# Reading side-chain swaps in a minibinder for an ArsR-type protein

The target is an HTH arsR-type domain-containing protein from Pseudomonadota.

Target sequence: MQADPLDTTYRALGDPSRRAMLQHLAHSRSLTVSELAAPLPIALPTVLKHLGVLERAHLVCRKKTGRTVMVTLAPAAMAEAMAWLERTEKFWTSRLDRLAETIPTARSPVLSPPTKESS

Starting binder: SLSPEFIEAVNALKNKIDSYDDTIAFAVGHLLEELENAKSKKELKKIAEGYLEYFQDELEEYKEEEPISERKIEQAKEIISILEAMVESL

Predicted structure:
């Protein structure tokens, strides 16, 4: 079963350590794995596992220069996830606006009692 | 008082690291650095167990990659075997 790329992105974002790693990269642009791991209260192999998840979701890239590996953001998948959220928020806002427009203001008091006939 | 088995496992990784796939070599490099800086047998065992779990999980990911890399799978299996021996020695 092929994973939906958007689903992969949102699963990758569902961990607080991974979100902290992304925030750190957003602030610093490029970090070694050791630098990325330093503020986290987790073991280095766990950080490496998280990096694998983020990389497979296309949220980060690793670039090797000699024996040094730098990690950077790869925002293409993030842009897709942001676009989905934005569309969804606009949909909900539009539905709420349509509901407000269709509530009859002309004939009913706002708190019309539950009368047997007016149901 | 580290055992000959432990020392042998560390040396096996050191001797093979330059032949590993880049991603695998990167993780092994961090493993070796952590082992060198550890201050107790308890720390060594915790480090080895952490990387054992890491490579076990990575092996399962490698089996799902397209295109599949038999080289990466073989390297991960070898490293898992070395780490199992290392943990047993601690």
């Amino acid at each position: 079963m092929q994973a939906d790329p958007l689903d992969t992105t949102y699963r990758a974002l569902g961990d607080p350590s991974r979100r902290a790693m992304l925030q750190h990269l957003a602030h610093s642009r490029s970090l070694t794995v050791s630098e990325l791991a330093a503020p986290l209260p987790i073991a280095l192999p766990t950080v490496l596992k998280h990096l694998g998840v983020l990389e497979r979701a296309h949220l980060v890239c690793r670039k090797k220069t000699g024996r040094t590996v730098m990690v950077t953001l790869a925002p293409a998948a993030m842009a897709e996830a942001m676009a989905w959220l934005e569309r969804t928020e606009k949909f909900w806002t539009s539905r709420l606006d349509r509901l407000a427009e269709t509530i009859p203001t002309a004939r009913s008091p706002v708190l019309s009692p539950p009368t047997k006939e007016s149901s | 008082s580290l055992s000959p088995e432990f020392i042998e496992a560390v040396n096996a990784l050191k001797n093979k690291i330059d032949s590993y796939d880049d991603t695998i070599a990167f993780a092994v490099g961090h493993l070796l650095e952590e082992l060198e800086n550890a201050k107790s047998k308890k720390e060594l065992k915790k480090i080895a167990e952490g990387y054992l779990e890491y490579f076990q999980d990575e092996l399962e990911e490698y089996k799902e990659e397209e295109p599949i890399s038999e080289r990466k799978i073989e390297q991960a299996k070898e490293i898992i075997s070395i780490l199992e021996a290392m943990v047993e020695s601690l």

Every structure and every effect on binding described here comes from computation, not from measurement.

## E34→L + Y51→I

In the starting binder, E34 on helix 2 rests against target L44, and Y51 on helix 3 against target P45 and L48. What happens when both become aliphatic?

Prediction: The pair is expected to reduce affinity sharply. The mutant has no reliable bound position, and the two effects cannot be separated. The starting design remains the running best.

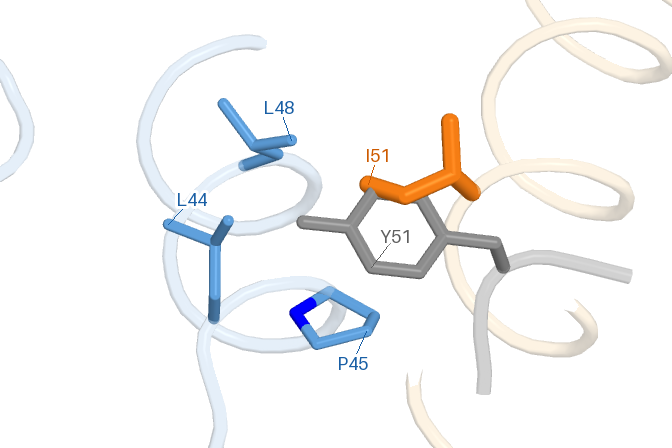
Y51→I beside target L44, P45 and L48, with the old side chain gray, the new one orange and target residues blue. Here and below, any dashes link polar atoms that lie close in one sampled model; the text counts only contacts that most of the models share.

## E34→Y + E58→N

Binder E34 touches target L44, while E58 on helix 3 forms a salt bridge with target R56. How does the binder fare with neutral residues in place of these acids?

Prediction: A large predicted loss follows, and the model cannot place the binder with confidence. Asparagine cannot form a salt bridge, but either swap could be responsible.

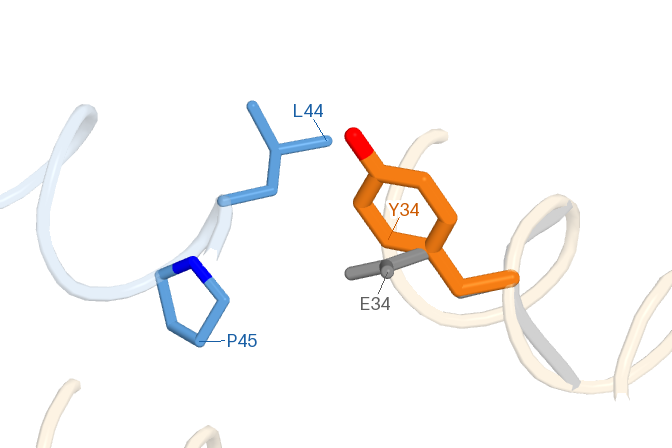
E34→Y overlaid on the earlier design's pose, near target L44 and P45.

## E34→Y

Now take the tyrosine alone. Does target L44 prefer an aromatic ring to the binder's glutamate?

Prediction: This mutant is far less likely to bind, by the model. No dependable complex emerges even with binder E58 intact, so the swap at 34 is damaging by itself, perhaps through added bulk or lost charge.

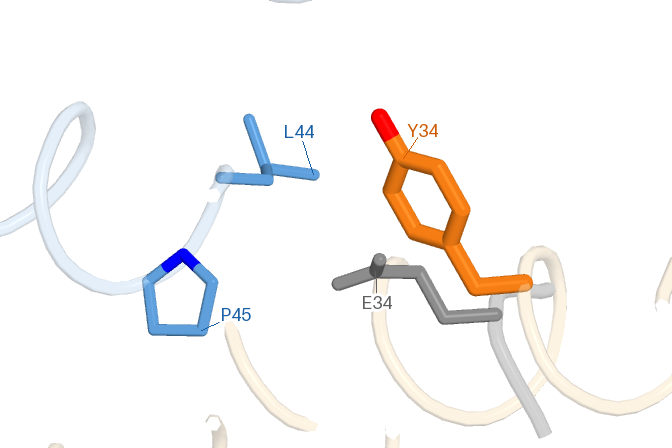
E34→Y with target L44 and P45.

## E34→S + E58→D

Suppose both side chains get shorter. What follows if binder E34, against target L44, becomes serine, and binder E58, paired with target R56, becomes aspartate?

Prediction: Predicted affinity decreases steeply, and the binding mode is uncertain. Extra bulk cannot be the cause here. Shorter side chains may fail to reach their partners, though neither swap is isolated.

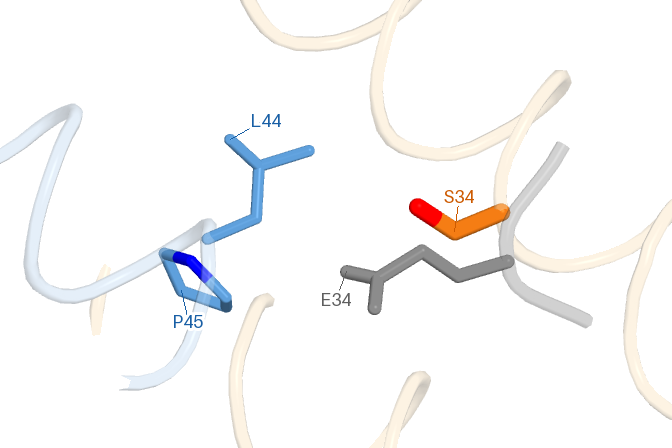
E34→S next to target L44 and P45.

## D22→E + E34→L

Binder D22, on helix 2, has no lasting contact with the target, while E34 meets target L44. What do a longer acid and a leucine bring?

Prediction: They bring a large predicted loss, with no trustworthy pose. Suspicion falls on position 34, since every mutant so far removes its glutamate, but D22→E may contribute.

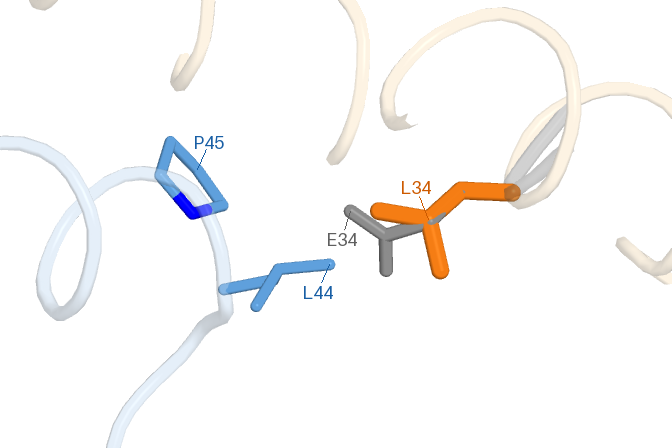
E34→L superimposed on the earlier design's pose, with target L44 and P45.

## G50→W

Binder G50, on helix 3, only grazes target P45. What if the smallest residue becomes the largest?

Prediction: Tryptophan is expected to reduce affinity greatly. The model finds no convincing arrangement, possibly because the helix passes too close to the target to admit an indole ring.

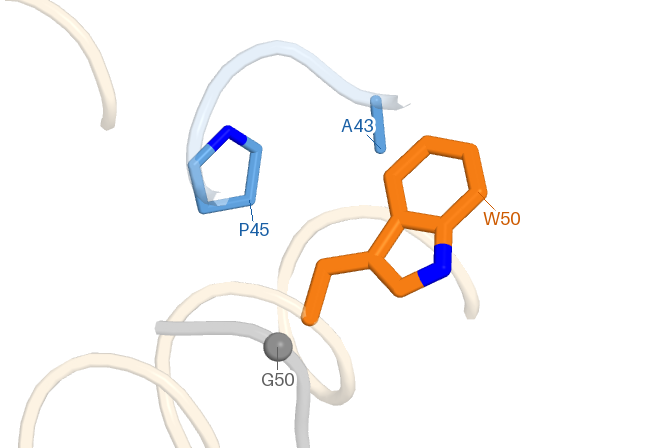
G50→W near target A43 and P45.

## E34→F

Phenylalanine offers tyrosine's ring without its hydroxyl. How does it serve in place of binder E34, against target L44?

Prediction: By the model, binding is much less likely, and the complex is unresolved. Aromatic, aliphatic and small polar replacements all remove the carboxylate, which suggests that glutamate itself matters. Its contact with target L44 does not explain why.

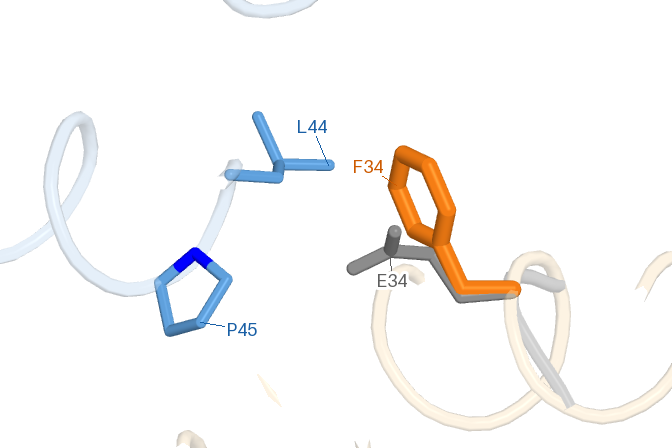
E34→F laid over the earlier design's pose, beside target L44 and P45.

## Y51→E

The ring of binder Y51 lies against target P45 and L48. Can an acid take its place?

Prediction: The predicted loss is large, and no reliable pose remains. A likely reason is that glutamate gives up the ring's broad packing surface and brings charge to a nonpolar patch.

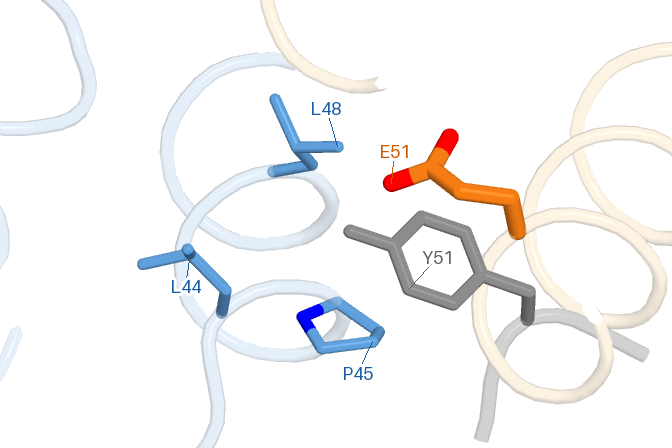
Y51→E with target L44, P45 and L48.

## Y51→H

Histidine keeps a flat ring where binder Y51 meets target P45 and L48. How does it compare with tyrosine?

Prediction: Predicted affinity decreases greatly, with the binder's placement again in doubt. Taken with glutamate and isoleucine, this suggests that the patch suits tyrosine's particular size and shape. The starting design is still the running best.

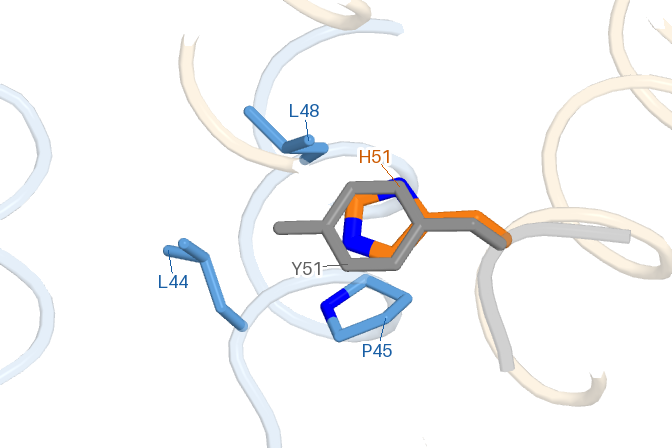
Y51→H beside target L44, P45 and L48.

## H30→L

Binder H30 sits on helix 2, a turn from E34, and also touches target L44. What does leucine do here?

Prediction: It is expected to enhance affinity, and this mutant becomes the running best. L30 reaches target L48 as well as L44, probably matching these nonpolar residues better than polar histidine does. The gain comes although binder Y51 stops packing against target L48, and binder D57 against target K49.

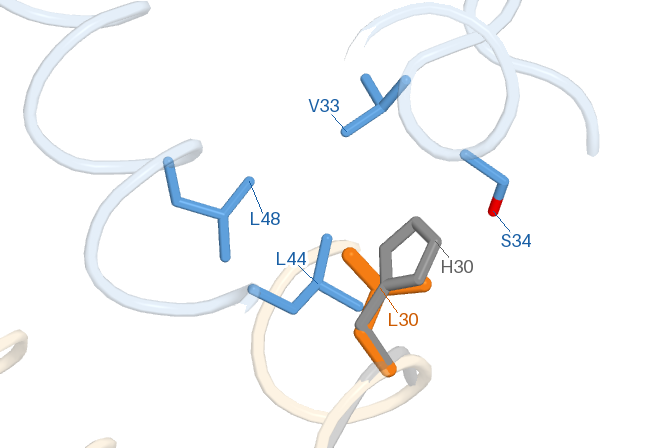
H30→L among target V33, S34, L44 and L48.

## E53→S

In the running best, E53 on helix 3 makes no consistent contact with the target. Does a small hydroxyl side chain make a difference?

Prediction: Predicted affinity is essentially unchanged, so the swap is not kept. S53 does form a hydrogen bond to target K49, but an exposed bond competes with water and may add little.

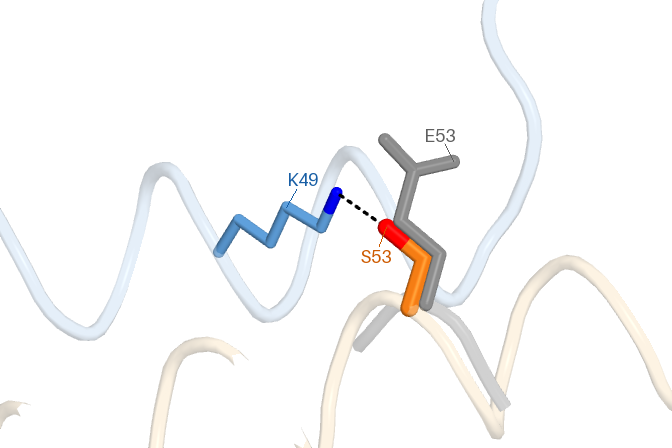
E53→S with target K49.

## Y54→R

Binder Y54, on helix 3, leans on target L48 and K49. What happens with a long, positively charged side chain there?

Prediction: The mutant is far less likely to bind, by the model, which settles on no clear pose. Arginine plausibly sacrifices the ring's packing while setting a like charge beside target K49.

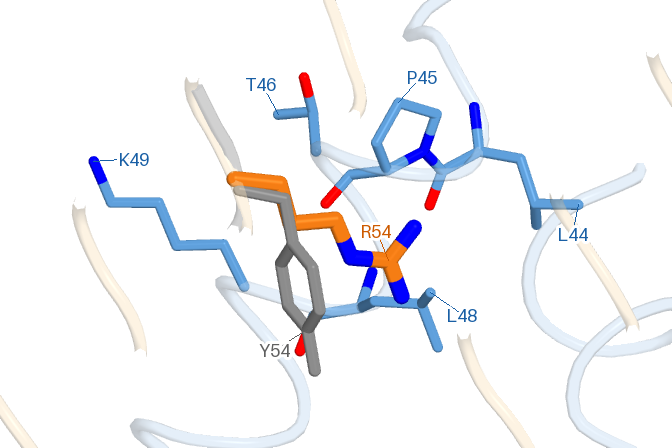
Y54→R overlaid on the earlier design's pose, with target L44, P45, T46, L48 and K49.

## E58→K

Binder E58 makes a salt bridge to target R56. How does the interface respond when its charge is reversed?

Prediction: The result is a predicted loss. K58 holds no stable contact, and binder E61 also stops packing against target R56. Replacing attraction with repulsion is the likely cause.

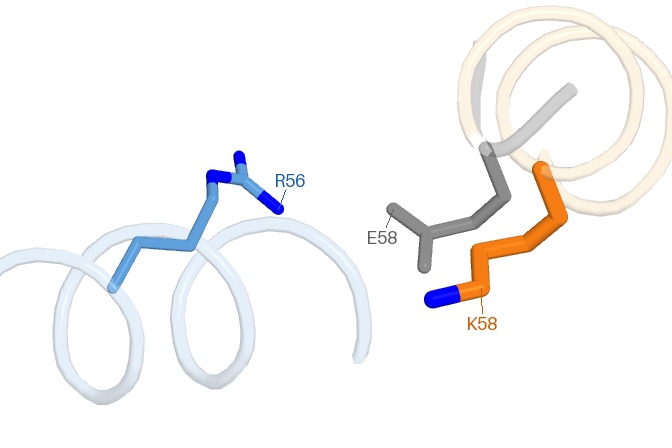
E58→K near target R56.

## A27→I + E66→K

Binder A27 on helix 2 just brushes target L48, and binder E66, in a loop, just brushes target Q2. What comes of enlarging the first and reversing the charge of the second?

Prediction: Together they are expected to reduce affinity. I27 now presses on target L48, but binder F26 loses its contact there, and K66 finds no lasting partner. Isoleucine may simply displace its neighbour, though the loop swap could also be at fault.

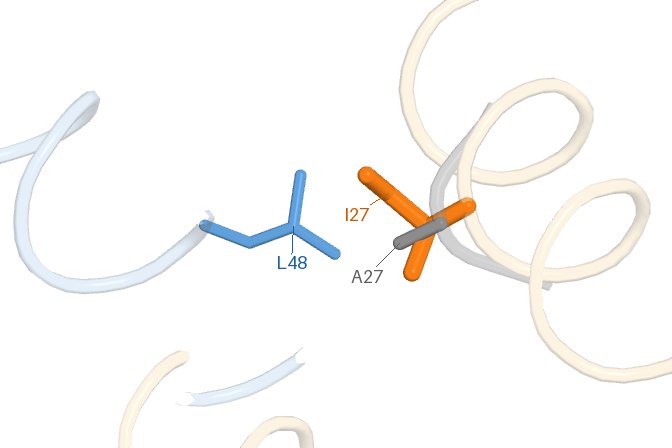
A27→I beside target L48.

## F26→D + E53→S

Binder F26, on helix 2, covers target V33, L48 and V69, while binder E53 has no regular partner. What happens when the ring becomes a short acid and the serine returns?

Prediction: Predicted affinity increases, and both swaps join H30→L in the running best. D26 touches target V69, and S53 hydrogen bonds to target K49. Elsewhere, binder D22 now packs against target K64, binder L30 trades target L44 for V33, and binder Y51 regains target L48.

Since E53→S alone makes little difference, the gain probably comes from F26→D or from the combination. Removing the ring may let the helices settle differently on the target.

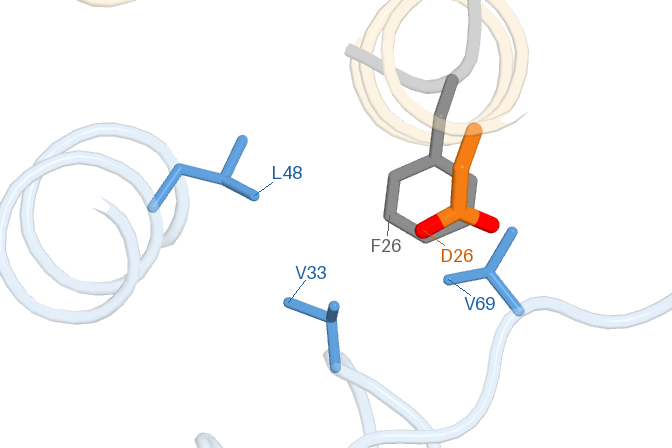
F26→D with target V33, L48 and V69.

## D22→R

Binder D22 now lies against target K64 and forms a salt bridge with it. How does arginine fare in that spot?

Prediction: Binding becomes less likely, by the model, so D22 stays. R22 still touches target K64, and binder L30 recovers target L44, but the salt bridge is gone. The charge pairing appears to be worth more than the added packing.

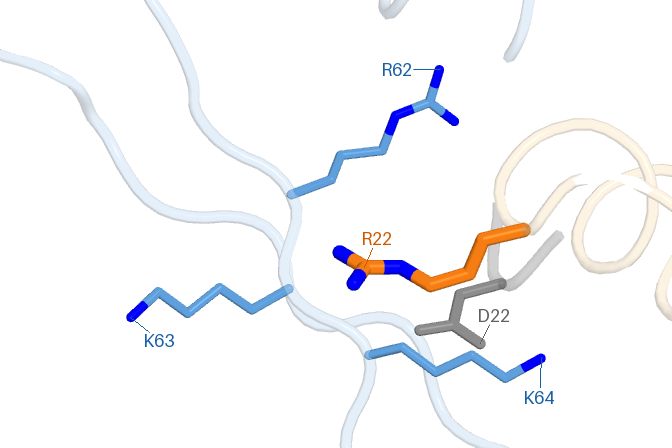
D22→R alongside target R62, K63 and K64.

## T23→I

Binder T23, on helix 2, makes only glancing contact with target R62. What does isoleucine, similarly branched but larger and nonpolar, do there?

Prediction: It gives a predicted gain and becomes the running best. I23 nestles against target R62 and V69, probably burying nonpolar surface along the valine and the arginine's hydrocarbon stem.

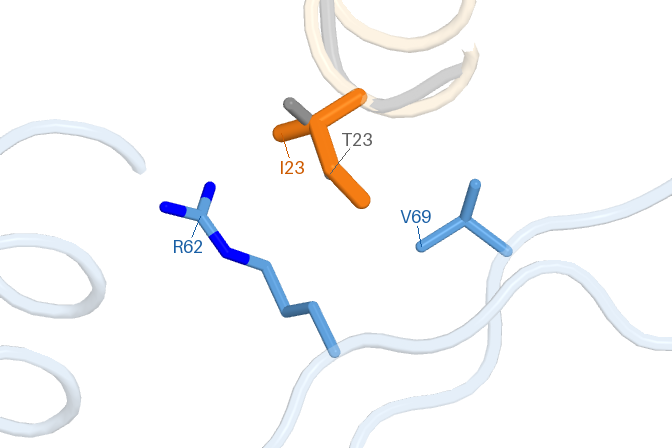
T23→I with target R62 and V69.

## What does this target want from a binder?

The best design overall carries T23→I + F26→D + H30→L + E53→S. It shows a large predicted gain over the start, and its interface is modelled with confidence.

Final binder: SLSPEFIEAVNALKNKIDSYDDIIADAVGLLLEELENAKSKKELKKIAEGYLSYFQDELEEYKEEEPISERKIEQAKEIISILEAMVESL

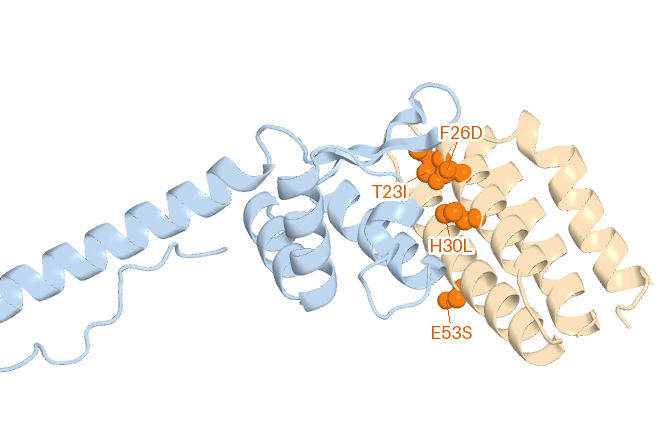
The final complex, with the target pale blue, the binder pale orange and the side chains that differ from the start as orange spheres.

The predictions favor a nonpolar centre shared between binder helices 2 and 3. On helix 2, leucine at 30 meets target V33 and L48, and isoleucine at 23 meets target R62 and V69. On helix 3, the tyrosines at 51 and 54 cover target P45, L48 and K49.

Around that centre, they favor acids facing the target's basic residues: binder D22 with target K64, binder E58 and E61 with target R56, and binder D57 with target K49. The case for D57 and E61 rests on contacts alone. They also favor keeping glutamate at binder position 34 and using aspartate at 26, at least alongside serine at 53, which does little by itself.

The predictions argue against positive charge at binder positions 22, 54 and 58, tryptophan at 50, and the replacements tried for E34 and Y51. A nonpolar neighbour on the target does not always call for a nonpolar swap, so judge each change by what it does across the whole interface.